# Shaping a minibinder against a CinA domain protein

The target is a CinA C-terminal domain-containing protein from Helicobacter, possibly one domain of a longer chain. The site considered here combines helical surfaces with the edge of a strand and nearby loops.

Target sequence: MKSNCTKSSIVICADLAQSALVLLQNKGLKVGIAESCTGGLLVYHFTALDGASAVLDGAMITYANAIKSSWIGVSEENLRLYGAVSEPVVRQMCAGILSQSKADVALATSGIAGPSGGSVEKPVGSVFIGVQCKGEQAEIKYCHFGGDRHLVQSQSCAKALEMLISKLNS

Starting binder, 85 residues: GLEELKAASEKLTLAEQREAAKKLPLDDRFEFFEFAAVRLSEEYLAFPDPNSPEARRFFDEYQDFNDQMIRDLLAEIRRQRRRRQ

Predicted starting complex, target first:
Amino acid sequence: MKSNCTKSSIVICADLAQSALVLLQNKGLKVGIAESCTGGLLVYHFTALDGASAVLDGAMITYANAIKSSWIGVSEENLRLYGAVSEPVVRQMCAGILSQSKADVALATSGIAGPSGGSVEKPVGSVFIGVQCKGEQAEIKYCHFGGDRHLVQSQSCAKALEMLISKLNS
Amino acid sequence: GLEELKAASEKLTLAEQREAAKKLPLDDRFEFFEFAAVRLSEEYLAFPDPNSPEARRFFDEYQDFNDQMIRDLLAEIRRQRRRRQ
């Protein structure tokens, strides 16, 4: 195997998470995280860092639709109409984590990491990523990542962290 | 063919790769899409600073390519269904 993508993604996500942690800490802000397809990997990049407790109270891994609804308040109607991998659902995941925690900014991921679960219209690698500051509209990005399950998850984390950093610097 | 396009792809723009892929049979087009998507994901993750203007521009191009390839695949699937009917 000639690819070092797994090692590169670990290093890049760690660097991004460190940058996000410093920005959050300097601004006195807390992040809340709602994950689906990333399975806890996004929050792991924070908790792997010394000092994470200053900026992170918790995260929710709302993997099943019923759990998105019951834990974080995603409407059953949006899940039925648009599916879990959709802008309306990720927007509600952001709003829900802000409501359920005292976070000042939310990150949310929902997508299809594969190898199964894709369709022609939403193939494996289709991921919605959201960032939302309390009191503002969510910024949602619809991404199409390549690679196997782990590569899709890692790219999702890297993009989510980049979006957070960009939001904090704006 | 597929193997020739894979071998040449690093020397082609993404637009050229997309156009060349349209000449492939549908199954080979799916395979080229996955091949290109893996290569592009590796290239994206190799940027030393993902927040740099260069990395952000590359990300947008990479996403545009994937979106366009998906749309092309959908259009061809619909065309083949009409021919079968």
């Amino acid at each position: 195997m000639k690819s070092n993508c797994t090692k590169s993604s670990i290093v890049i996500c760690a660097d991004l998470a460190q940058s996000a942690l410093v920005l959050l800490q300097n601004k006195g802000l807390k992040v809340g995280i709602a994950e689906s397809c990333t399975g806890g990997l996004l929050v792991y990049h924070f908790t792997a860092l010394d000092g994470a407790s200053a900026v992170l109270d918790g995260a929710m891994i709302t993997y099943a639709n019923a759990i998105k609804s019951s834990w974080i308040g995603v409407s059953e109607e949006n899940l039925r109409l648009y599916g879990a991998v959709s802008e309306p659902v990720v927007r509600q995941m952001c709003a829900g984590i802000l409501s359920q925690s005292k976070a000042d900014v939310a990150l949310a991921t929902s997508g299809i990491a594969g190898p199964s679960g894709g369709s022609v219209e939403k193939p494996v690698g289709s991921v919605f990523i959201g960032v939302q500051c309390k009191g503002e509209q969510a910024e949602i990005k619809y991404c199409h990542f390549g690679g196997d399950r782990h590569l899709v998850q890692s790219q999702s984390c890297a993009k989510a962290l980049e979006m957070l950093i960009s939001k904090l610097n704006s | 063919g597929l193997e020739e396009l894979k071998a040449a792809s690093e020397k082609l723009t993404l637009a050229e790769q997309r156009e060349a892929a349209k000449k492939l049979p549908l199954d080979d087009r799916f395979e080229f899409f996955e091949f290109a998507a893996v290569r592009l994901s590796e290239e994206y993750l190799a940027f030393p600073d993902p927040n740099s203007p260069e990395a952000r521009r590359f990300f947008d191009e990479y996403q545009d390519f994937n979106d366009q390839m998906i749309r092309d695949l959908l259009a061809e699937i619909r065309r083949q269904r009409r021919r079968r009917q």

All structures and outcomes below are computed, and none has been checked by experiment. Each mutant is made from and compared with the working design, the best binder so far. Substitutions are always in the binder.

## The binder's third and fourth helices

The starting binder has no reliably modelled position on the target, so its residues have no assignable partners. Y62F removes a hydroxyl group from helix 4. Predicted binding is weaker, and the placement stays uncertain.

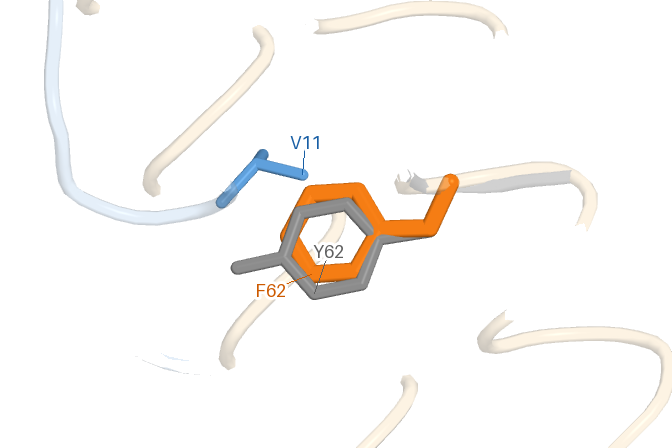
Y62F near target Val11, with the old binder overlaid on the new pose, the old side chain gray, the new one orange and target residues blue. These views use one predicted model apiece and draw its polar contacts as dashes; only those that persist from model to model count as bonds in the text.

L45I and A46Y in helix 3 are combined with F59Y in helix 4. The set is predicted to be deleterious. Again, there is no dependable complex to interpret.

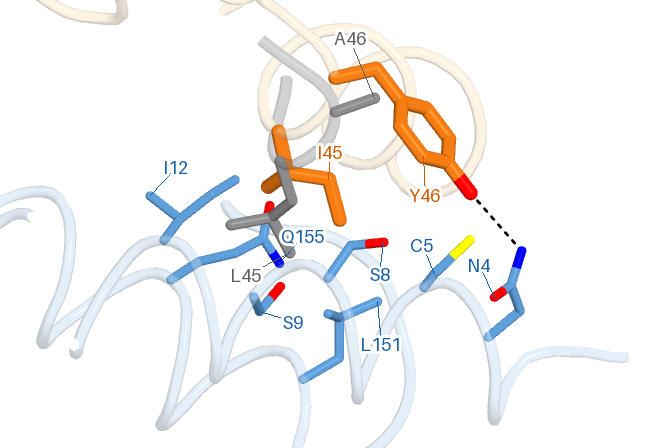
L45I and A46Y with target Ser8, Ser9, Ile12, Leu151 and Gln155.

Y62L exchanges the aromatic ring in helix 4 for a smaller aliphatic group. Predicted binding is reduced, and the binder still finds no clear position.

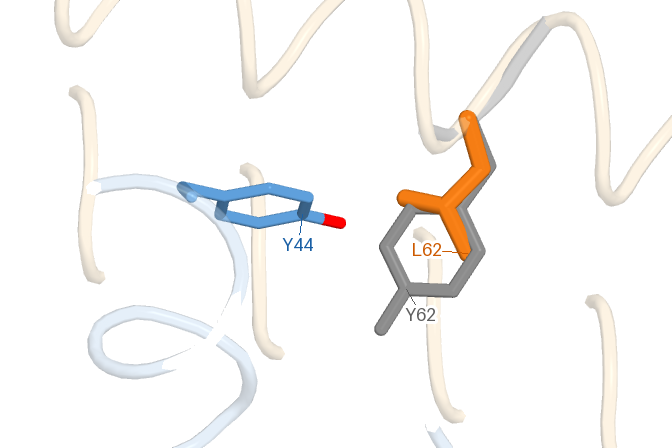
Y62L near the target's Tyr44, with the old binder overlaid on the new pose.

L45R and F59Q replace hydrophobic side chains with polar ones. The pair is predicted to destabilize the complex, whose geometry remains too uncertain to show why.

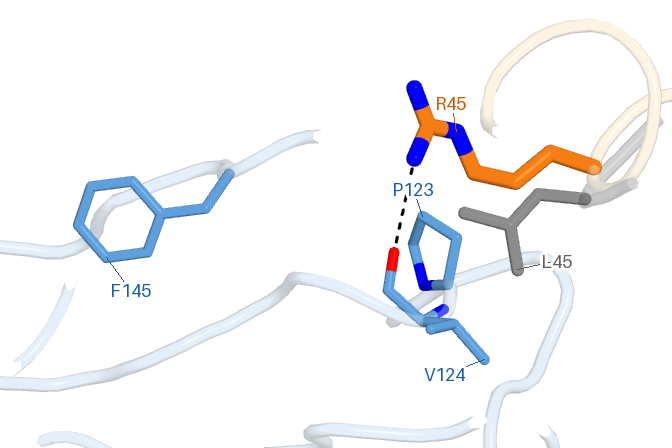
L45R near target Pro123, Val124 and Phe145, with the old binder overlaid on the new pose.

Y44W enlarges an aromatic side chain in helix 3. Predicted binding is far stronger, and this mutant becomes the working design. The binder now has a defined position, with Trp44 against target Gln155, Ala158 and Lys159. The broad indole probably supplies an anchor by covering the small alanine and the aliphatic stems of its neighbors.

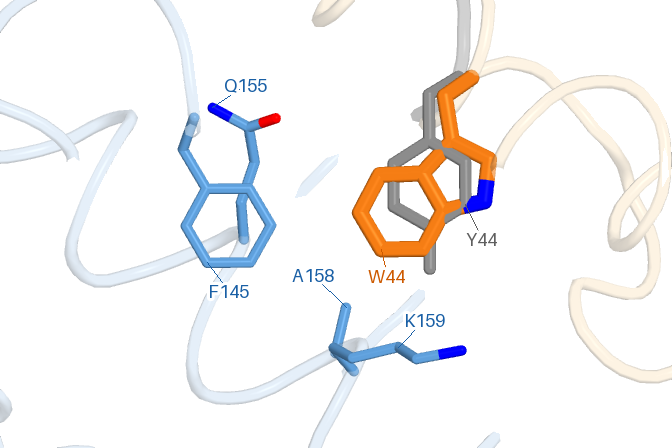
Y44W with target Phe145, Gln155, Ala158 and Lys159.

## Helix 3 and the following loop

The next mutant combines V38A, D49E and P50L. Val38 grazes target Gly146 and Gly147, Asp49 has no lasting partner, and Pro50 rests on target Leu16. Predicted binding is improved, and all three substitutions are kept.

Positions 38 and 49 behave as before, while Leu50 reaches target Ile12. Binder Asn51 leaves target Glu162 and Ile165. A more flexible loop with a new hydrophobic contact could explain the gain, although the substitutions are not tested separately.

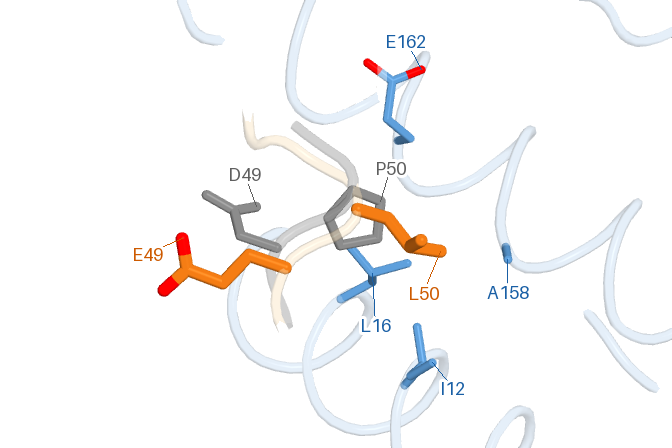
P50L and D49E with target Ile12, Leu16, Ala158 and Glu162.

A37L, A38S and L45I all lie in helix 3. The alanines skim target Gly146 and Gly147, and Leu45 contacts target Ser9 and Gln155. Together, the changes are predicted to be strongly deleterious.

Leu37 now meets target His144, Phe145 and Gly146, Ser38 stays peripheral, and Ile45 trades target Gln155 for Ile12. Binder Ser41 gains hydrogen bonds, but Tyr62 loses its contacts with target Phe145 and Gln155. Added bulk may seat the helix less well, so new contacts need not mean a better fit.

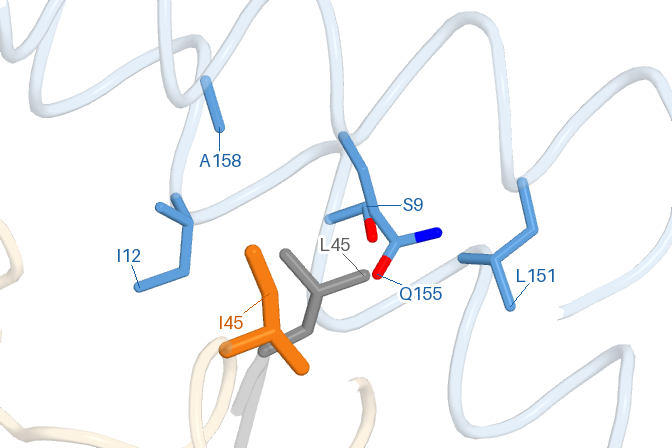
L45I with target Ser9, Ile12, Leu151, Gln155 and Ala158.

L45A is paired with Y62L. Leu45 lies against target Ser9 and Gln155, while Tyr62 touches target Phe145 and hydrogen-bonds to Gln155 and the Gly146 backbone. The pair is predicted to stabilize the complex and enters the working design.

The binder shifts, and Leu62 only brushes target Gln155. Hydrogen bonds form from the Ala45 backbone to target Lys7 and from Ser41 to the target Gly146 backbone. Trp44 exchanges target Lys159 for Ser154, Leu50 gains target Cys13, and Arg56 gives up a salt bridge to target Glu162. Smaller side chains may let helix 3 settle more favorably. Y62L alone was unfavorable in the starting binder, so its effect may depend on the surrounding residues.

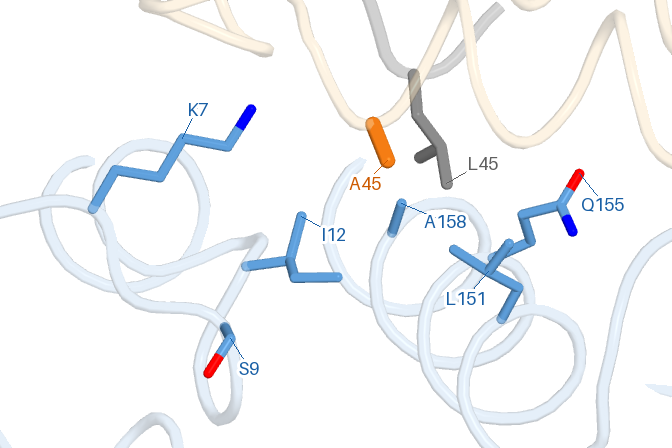
L45A with target Lys7, Ser9, Ile12, Leu151 and Gln155.

## Side chains facing the target's helices

A46W and F59L change a marginal residue and a central one. Ala46 just reaches target Lys7, whereas Phe59 spans target Phe145, Gln155, Ala158, Lys159 and Glu162. Predicted binding is much weaker.

The binder moves, Trp46 finds no consistent partner, and Leu59 retains only target Gln155. The salt bridge from binder Arg81 to target Glu121 also breaks. Leucine probably cannot cover the surface that the ring did, though Trp46 may share responsibility.

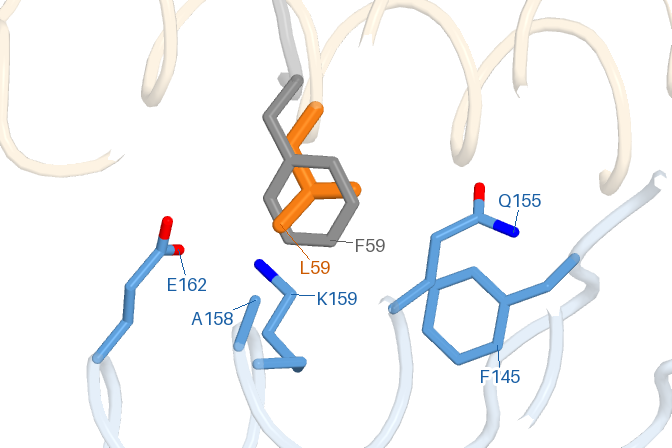
F59L with target Phe145, Gln155, Ala158, Lys159 and Glu162.

N51T alters a loop residue that touches target Leu16, hydrogen-bonds to Ser19, and bonds through its backbone to Asp15. This single substitution is predicted to destabilize the complex greatly.

Thr51 lies instead against target Glu162 and Ile165, the binder shifts, and Leu50 loses target Cys13 and Asp15. Shorter and branched near the backbone, threonine seems unable to reproduce the geometry by which asparagine fastens the loop.

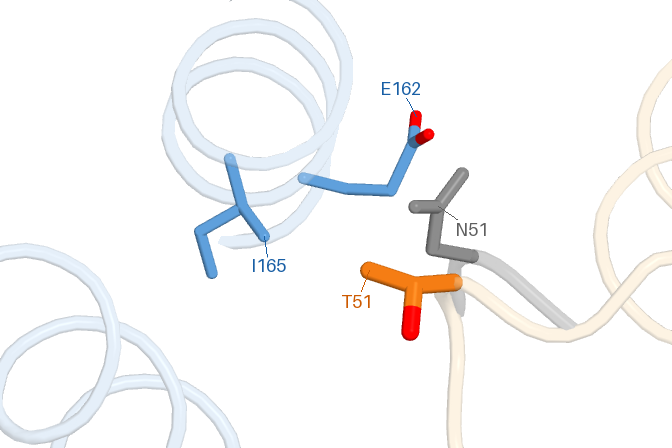
N51T with target Glu162 and Ile165, with the old binder overlaid on the new pose.

W44Y restores the original tyrosine and is accompanied by D64E. Trp44 by now covers target Ile12, Cys13, Ser154, Gln155 and Ala158, while Asp64 has no regular contact. Predicted binding is sharply reduced.

Tyr44 keeps only target Ala158, Glu64 remains unengaged, and a new hydrogen bond from Ser41 to target Gln155 does not compensate. The smaller ring is the likely cause, in agreement with the earlier effect of Y44W alone.

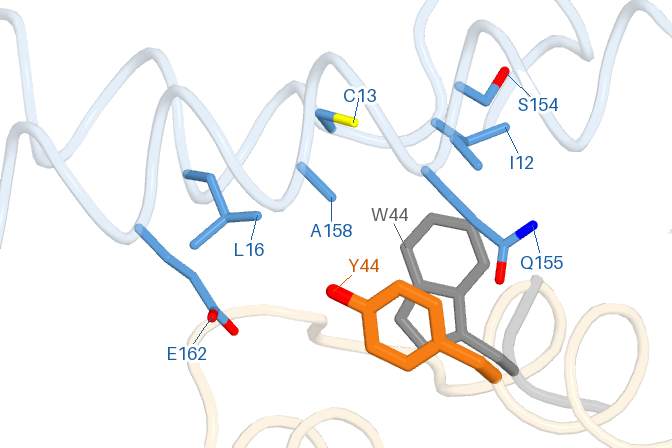
W44Y with target Ile12, Cys13, Ser154, Gln155 and Ala158.

## The strand edge and neighboring surfaces

F59R, Q63Y and I70V run along helix 4. Phe59 occupies its patch beside target Phe145, Gln63 also touches Phe145, and Ile70 rests on target His144. The combination is predicted to be highly deleterious.

The binder no longer has a reliable placement. Arginine may suit a largely nonpolar contact next to target Lys159 poorly, but the individual effects cannot be separated.

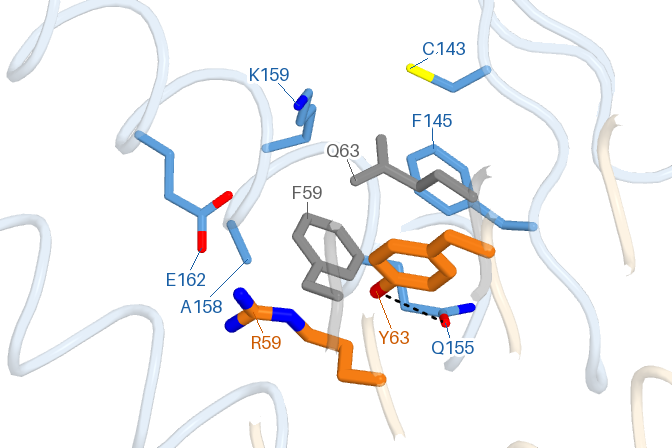
F59R and Q63Y with target Cys143, Phe145, Gln155, Lys159 and Glu162.

F47I and E49P alter the loop, and I70T alters helix 4. The Phe47 backbone hydrogen-bonds to target Lys7, Glu49 lightly touches target Asp15, and Ile70 covers target His144. Predicted binding is far weaker.

No trustworthy arrangement emerges. Proline could distort the loop, and threonine offers the histidine less nonpolar surface, but neither explanation is established.

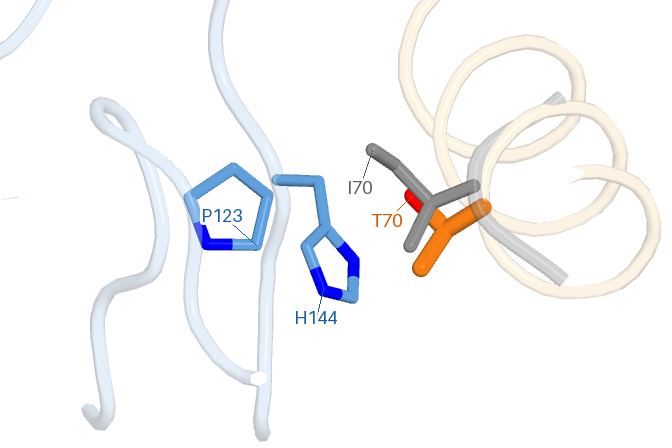
I70T with target Pro123 and His144, with the mutant overlaid on the earlier design's pose.

A45K lengthens the residue whose backbone bonds to target Lys7, while F59H puts a smaller, more polar ring in place of the one beside target Phe145 and Ala158. The pair is predicted to destabilize the complex severely.

The docking becomes uncertain. Lys45 might be repelled by target Lys7, and His59 might fill the patch poorly.

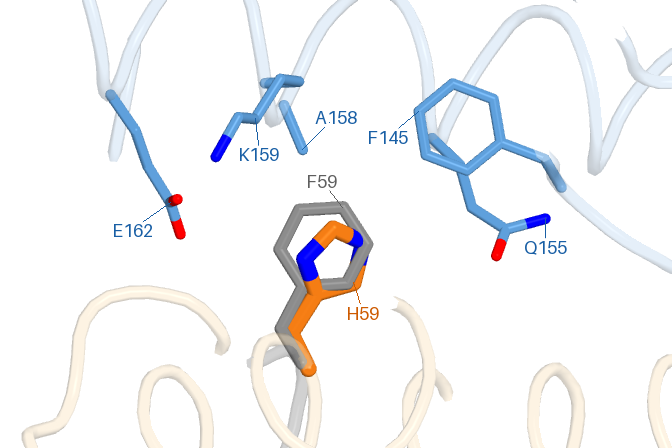
F59H with target Phe145, Gln155, Ala158, Lys159 and Glu162, with the mutant overlaid on the earlier design's pose.

A37E and A38P replace the alanines that graze target Gly146 and Gly147. Predicted binding is greatly reduced, and the complex loses its definition. Proline lacks the amide hydrogen needed within a helix, and glutamate brings charge close to the target backbone, so either could be at fault.

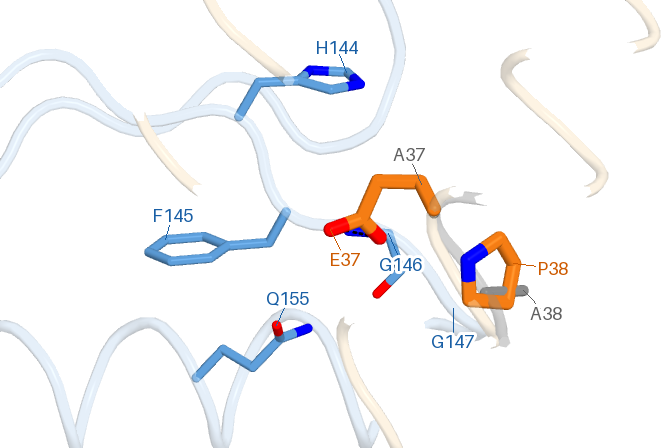
A37E and A38P with target His144, Phe145, Gly146, Gly147 and Gln155.

A37G, F59W and R81F affect separate regions. Ala37 borders the target's glycine loop, Phe59 sits beside target Phe145, and Arg81 pairs with target Glu121. This mutant is predicted to be strongly deleterious.

Its position cannot be modelled with confidence. Glycine may loosen helix 3, tryptophan may be too large, and phenylalanine cannot form the salt bridge.

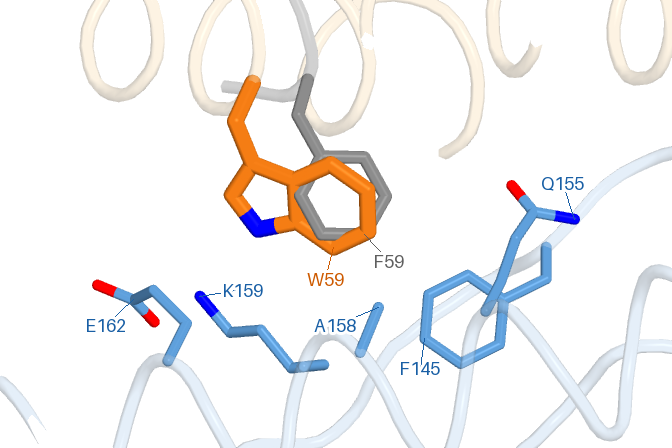
F59W with target Phe145, Gln155, Ala158, Lys159 and Glu162.

## The assembled interface

The best design carries V38A, Y44W, L45A, D49E, P50L and Y62L. Its interface is modelled with confidence, and its predicted binding is far stronger than that of the starting binder.

Final sequence: GLEELKAASEKLTLAEQREAAKKLPLDDRFEFFEFAAARLSEEWAAFPELNSPEARRFFDELQDFNDQMIRDLLAEIRRQRRRRQ

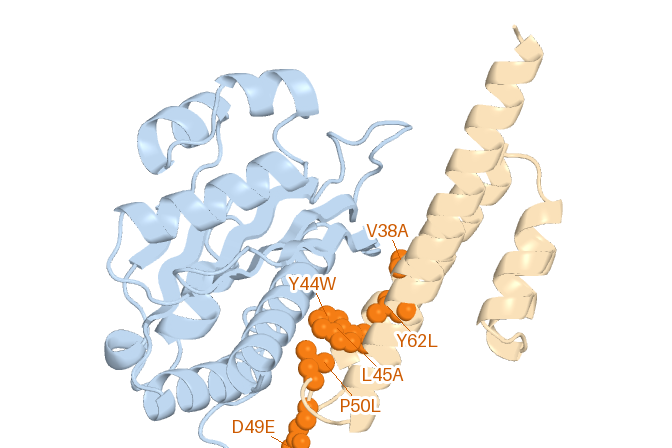
The final complex, with the target pale blue, the binder pale orange and side chains that differ from the start shown as orange spheres.

The predictions favor a pair of aromatic anchors. Tryptophan at binder position 44 reaches from target Ile12 and Cys13 to Ala158, and phenylalanine at 59 lies between target Phe145 and the adjacent helix. Every mutant that replaces Phe59 fares worse, although each also contains other changes.

In the loop, they favor asparagine at 51 for hydrogen bonding to target Ser19 and Asp15, with a hydrophobic Leu50 against target Ile12 and Cys13. Small residues at 37, 38 and 45, along with leucine at 62, appear to suit the fit. Helix 4 adds support, untested residue by residue, through Asn66, Asp67 and Ile70 at target His144, and Arg81 at target Glu121.

The changes to avoid, according to the predictions, are a smaller ring at 44 and threonine at 51. With less certainty, they also argue against replacing Phe59, shrinking Ile70, or placing bulk, charge or proline beside the target's glycine loop.